The target is an iron chaperone from Lactobacillaceae: MKKNIEINNYINNLEEVSDQELAKHVRKIFFDNLPDDCEEKISYQMPGYYLNGPVIYFAIAAKHVGIYPTPAGVEAAVDQGLLDGYKYSKGAIQIPKNDPQFDSLIVKIIKLRVAQKIEE

The starting design is a 64-residue minibinder: SLTKEEKKEIIKKKIKELEKEYKELLKKIKKNGGKDKKLLKKAKIMHYAIDMLYILLSLVDDMN

Backbone model:
Amino acid sequence: MKKNIEINNYINNLEEVSDQELAKHVRKIFFDNLPDDCEEKISYQMPGYYLNGPVIYFAIAAKHVGIYPTPAGVEAAVDQGLLDGYKYSKGAIQIPKNDPQFDSLIVKIIKLRVAQKIEE
Amino acid sequence: SLTKEEKKEIIKKKIKELEKEYKELLKKIKKNGGKDKKLLKKAKIMHYAIDMLYILLSLVDDMN
């Protein structure tokens, strides 16, 4: 997957250095787990990932990282019991910055969305 | 100068509109045997638009 300078600019515009490092970390997780033909670009002023339509997005918030895997992605994560104890809505999952399962939960959500996109 | 709640209501109304149109489009696709490529493409585009609106709605909630 090609790195897009727009996401570099998103990261550099985050006020806190710890948030910049966290954004780089999440971006690497996405890069390592999304198909190589995904497109990385800014949508709604946040990093977004596309493969013949929307796949997944992330944004750094004050106390959490927002993961936006579309309603189908949230539903699949709920159905697999991944979101017990997490705040979520139809299109969003909130992962606390200090969550002990932070990396593994994000990887699982990405893999669910990729599987859905392949079955389209 | 719209409030958070006003923004959410505008987005929710648009979602409701598109979901109704999407359901009617799916009925039309089924009636036509599911092989009309123009209708299938329209349905895919509309589904993505609905997904993007749900993401936008969630972002408005996350902002503060």

The binder's second helix lies across a target surface of strands and loops, lined by Tyr44, Met46, Pro54, Tyr57, Tyr68, Thr70 and Pro71. All structures and changes in binding described here are computed, not measured. Each variant is compared with the baseline, the best design so far.

## Variant 1

Is D51N+M52F+L56E+L59F predicted to make the binder–target association less stable? Yes, far less, and no reliable pose emerges. Binder Asp51 originally meets target Thr70 and Pro71, while binder Met52, Leu56 and Leu59 surround target Tyr44. Added bulk or charge may disrupt that greasy cluster.

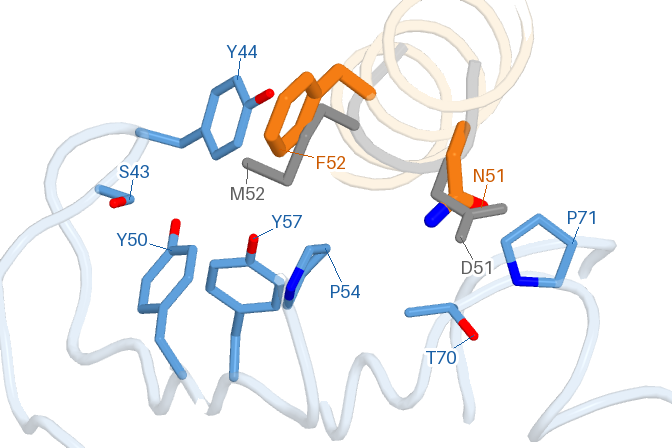
M52F and D51N near target Tyr44, Tyr57 and Thr70, with old side chains gray, new ones orange and target residues blue. Each close-up shows one of several predicted models, with close polar atoms joined by dashes; the text counts only contacts that most of the models share.

## Variant 2

How would Y48L+D62S change the modelled interaction? It would weaken it greatly, leaving the binder's placement uncertain. Binder Tyr48 hydrogen-bonds to target Lys117, Glu120 and the Asn52 backbone, and binder Asp62 to target Tyr68 and Gln94. Losing polar links at both ends together may be the cause.

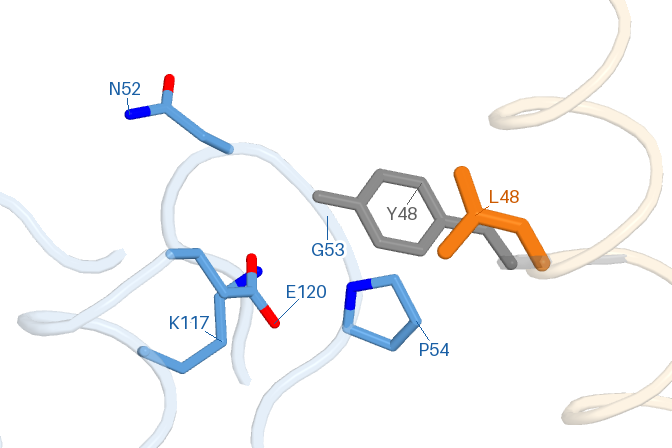
Y48L beside target Asn52, Lys117 and Glu120.

## Variant 3

True or false: Y48D would boost the binder's predicted affinity. True, affinity goes up, and this becomes the baseline. Binder Asp48 gives up the tyrosine's hydrogen bonds and touches only target Pro54. However, binder Lys44 now bonds to the target's Asn52 backbone, despite nearing the like charge of target Lys117. The aspartate may hold this lysine in place from one helical turn away.

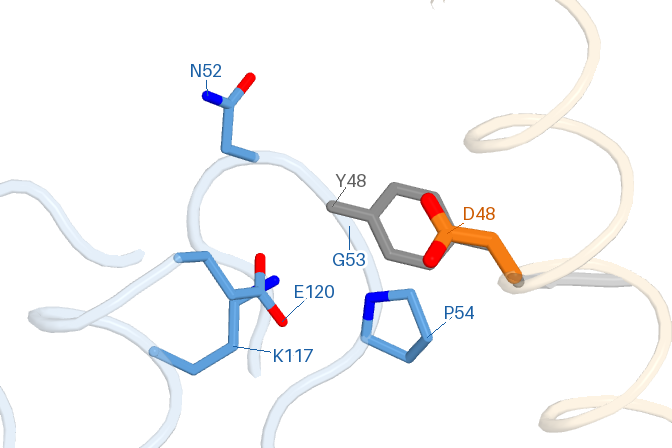
Y48D beside target Asn52, Pro54 and Lys117.

## Variant 4

How would you characterise the computed impact of D51Y+L56K+S58D+D62G on the bound state? It is strongly destabilised. The binder shifts: its Tyr51 reaches target Tyr57 and Tyr68, and its Asp58 takes over the bonds from Asp62 to target Tyr68 and Gln94. But binder Lys56 leaves target Tyr44, and binder Lys44 loses target Asn52. The new contacts apparently fail to compensate.

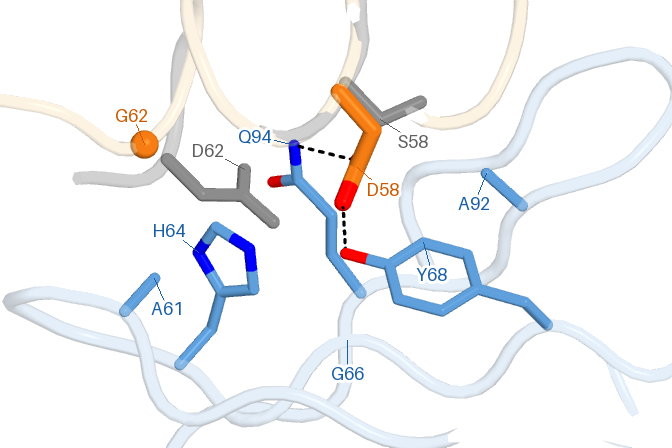
S58D and D62G near target Tyr68 and Gln94, with the old binder laid onto the new pose.

## Variant 5

Is predicted binding with L59F increased, decreased or unchanged? Essentially unchanged, so the baseline stays. Binder Phe59 keeps target Met46 and Tyr68 but trades Tyr44 for Ala59. Binder Asp62 gains a bond to target His64, while binder Met52 and Ile55 lose some aromatic contact. Gains and losses seem to cancel.

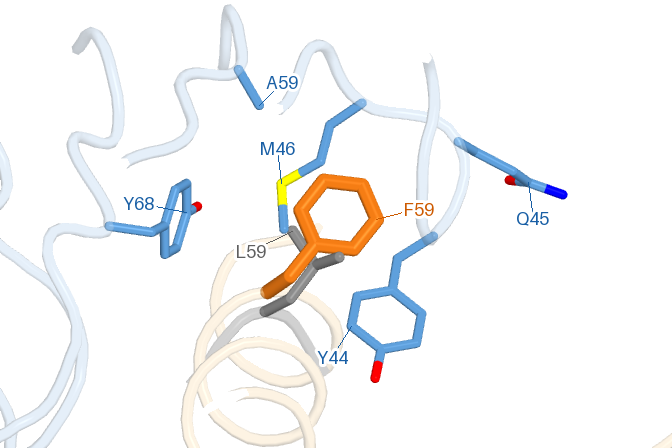
L59F among target Tyr44, Met46, Ala59 and Tyr68.

## Variant 6

Does D51R+L56Y make the modelled association less stable? Yes, much less, with no trustworthy arrangement of the complex. Both substitutions add bulk, perhaps too much where binder Asp51 meets target Thr70 and Pro71 or where binder Leu56 meets target Tyr44.

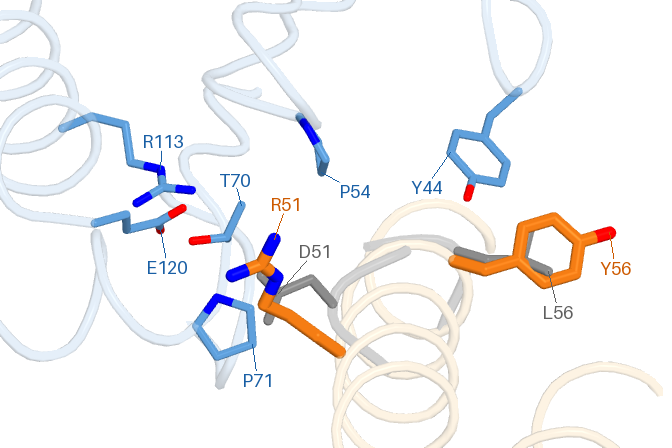
D51R and L56Y near target Tyr44, Thr70 and Pro71.

## Variant 7

What would D48E+I55V+L56F+M63Y do to the predicted interaction? It would weaken it sharply. Binder Ile55 touches target Tyr44, Tyr57, Tyr68 and Thr70, whereas the smaller valine reaches only Tyr68, suggesting an underfilled core. Binder Glu48 and Phe56 keep their predecessors' partners, and Tyr63 merely grazes the target. Binder Lys44 also loses a salt bridge with target Glu120.

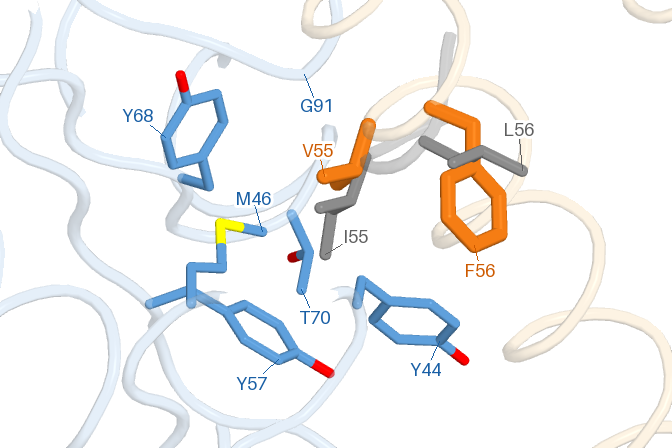
I55V and L56F near target Tyr44, Tyr57 and Tyr68.

## Variant 8

True or false: D48N would raise the computed affinity. False; affinity goes down. Binder Asn48 still touches target Pro54, but binder Lys44 loses its bond to the target's Asn52 backbone. Asparagine is about the size of aspartate but neutral, which suggests that the negative charge helps position the lysine.

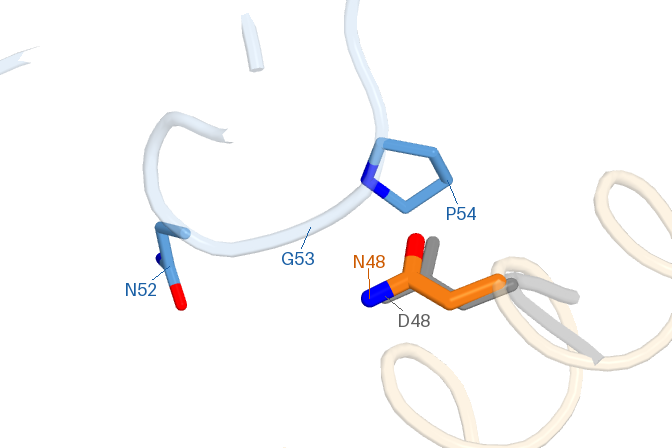
D48N beside target Asn52, Gly53 and Pro54.

## Variant 9

What is the expected impact of K44L+Y54L+I55M+L59A on the bound state? It is heavily destabilised, and the binder moves. Binder Leu44 cannot make the lysine's polar links, binder Leu54 loses target Pro71, and neither Met55 nor Ala59 of the binder reaches target Tyr44. Any of these losses could contribute.

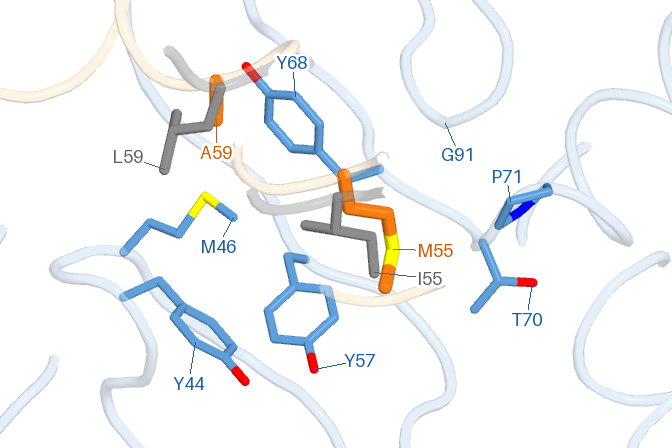
I55M and L59A near target Tyr44, Met46 and Tyr68.

## Variant 10

Classify the predicted effect of I55L+D62R on binding as increased, decreased or unchanged. Greatly decreased, with no dependable pose. Leucine branches differently from binder Ile55 and may fit the target's tyrosines poorly. Arginine also reverses the charge of binder Asp62, which bonds to target Tyr68 and Gln94, so the cause is unresolved.

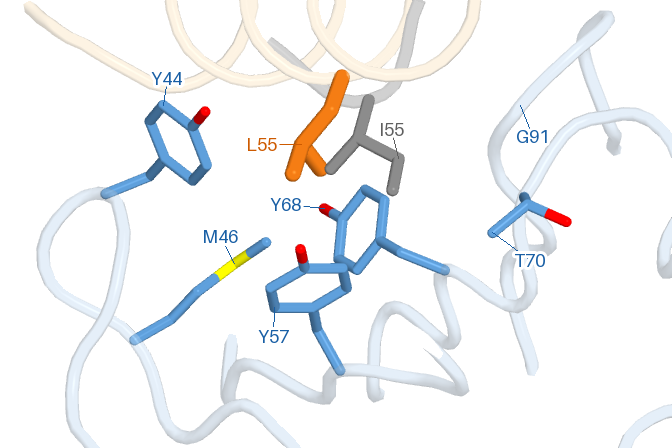
I55L among target Tyr44, Tyr57, Tyr68 and Thr70.

## Variant 11

Is S58A+M63F expected to make the association less stable? No, it becomes more stable, and both substitutions enter the baseline. Binder Phe63 rests against target Ala59, Ile60 and Ala61, a strand that methionine only brushed. Binder Ala58 keeps target Tyr68 but loses the serine's bonds to target Ser89 and the Gly91 backbone. Extra hydrophobic contact and alanine's preference for helices could each help.

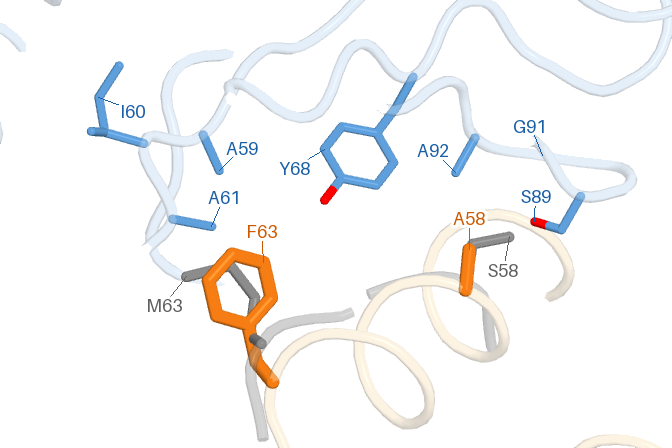
S58A and M63F near target Ala59, Ile60, Ala61 and Tyr68.

## Variant 12

How would E24A+L57I+D62I+N64G change the computed interaction? It would strengthen it, and all four are carried forward. Binder position 62 swaps a hydrogen bond to target Gln94 for nonpolar contact with target His64, perhaps avoiding the cost of partly burying a charge. Binder Ile55 trades target Tyr44 for Gly91. The other substituted positions make no lasting target contact, though indirect effects remain possible.

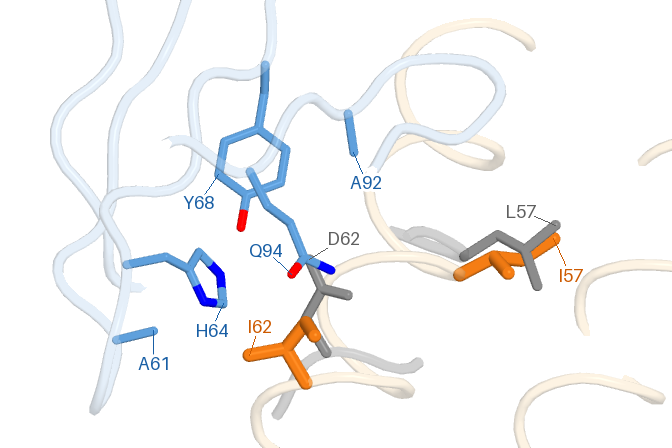
D62I and L57I, with target His64, Tyr68 and Gln94.

## Variant 13

True or false: D48L+D51T+M52F+Y54L would boost predicted affinity. False; affinity falls steeply, and the binder has no well-defined placement. The variant removes the charge of binder Asp48 and the hydrogen bond from binder Tyr54 to target Lys90. It also alters the binder's Asp51 and Met52, which meet target Pro71 and Tyr57 respectively, so no single culprit stands out.

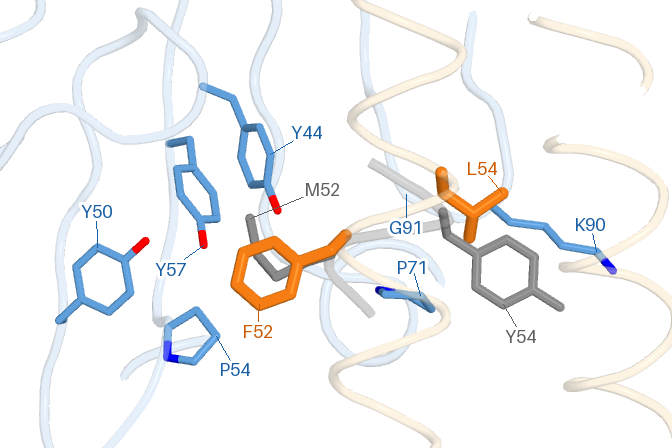
M52F and Y54L near target Tyr44, Tyr57, Pro71 and Lys90.

## Variant 14

How would you describe the modelled impact of D48L+Y54W+I55V+L59Y on the bound state? It is severely destabilised, with no credible pose. The binder again loses the Asp48 charge, its Ile55 shrinks beside target Tyr57 and Tyr68, and larger rings replace its Tyr54 and Leu59. Together these may spoil the helix's fit.

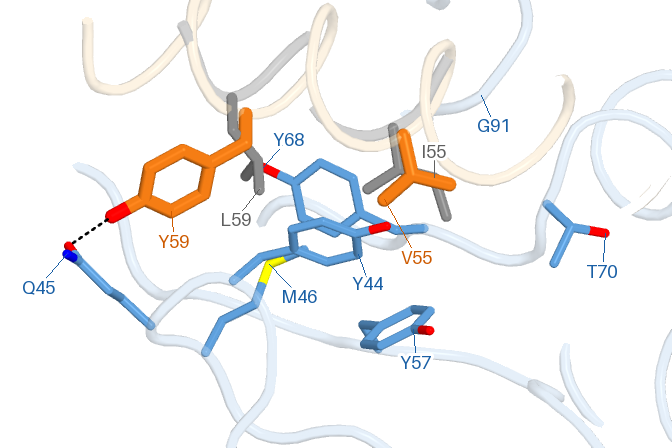
I55V and L59Y near target Met46, Tyr57 and Tyr68.

## Variant 15

Is computed binding with K44S+I55F increased, decreased or unchanged? Decreased by a wide margin, and the pose is uncertain. Serine is probably too short to replace binder Lys44's links to target Asn52 and Glu120. Phenylalanine may also overfill the space that binder Ile55 occupies against target Tyr57, Tyr68 and Thr70.

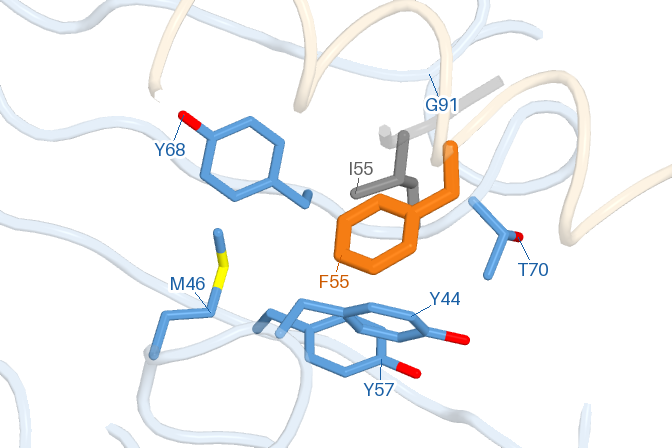
I55F among target Tyr57, Tyr68, Thr70 and Gly91.

## Variant 16

Does D51S+I55M make the predicted association less stable? Yes, far less, without a convincing pose. Binder Asp51 and Ile55 sit one turn apart, and both touch target Thr70. A shorter serine and a more flexible methionine may loosen that shared fit.

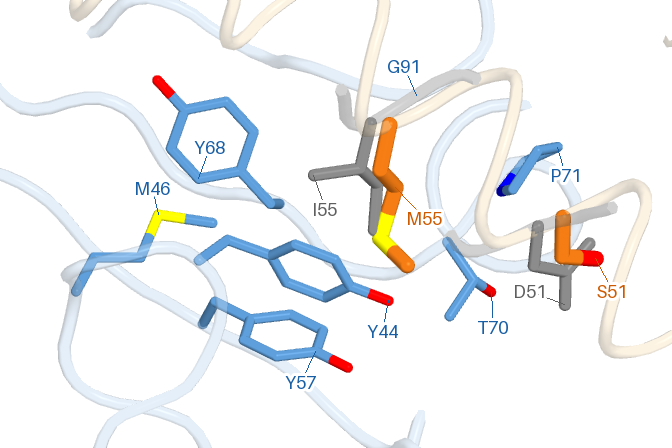
I55M and D51S near target Tyr68, Thr70 and Pro71.

## What the target wants

The best design is variant 12, which combines E24A+Y48D+L57I+S58A+D62I+M63F+N64G and is predicted to bind far better than the start, with a confidently modelled interface: SLTKEEKKEIIKKKIKELEKEYKALLKKIKKNGGKDKKLLKKAKIMHDAIDMLYILIALVDIFG

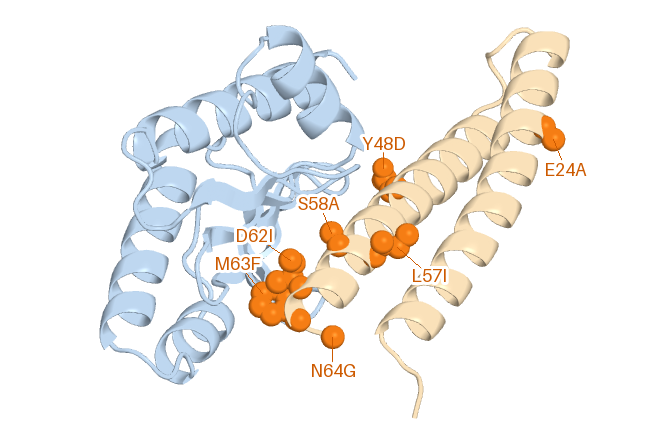
The final complex, with the target pale blue, the binder pale orange and side chains that differ from the start as orange spheres.

The predictions favor a hydrophobic helical face, with binder Met52, Ile55, Leu56 and Leu59 covering target Tyr44, Met46, Tyr57 and Tyr68. Binder position 59 accepts phenylalanine without gain. Alongside, binder Asp51 meets target Thr70 and Pro71, and binder Tyr54 bonds to target Lys90.

At one end, they favor a short acidic side chain at binder position 48, with binder Lys44 reaching target Asn52 and Glu120. At the other, they favor small binder Ala58 and hydrophobic Ile62 and Phe63, the last two against target His64 and the Ala59–Ala61 strand, although these arrive alongside other substitutions.

The predictions argue against neutralising binder Asp48. They also discourage replacing binder Lys44, Asp51, Met52, Tyr54, Ile55 or Leu56: every variant that does so fares far worse, though always with several substitutions at once, so each position's own tolerance remains uncertain.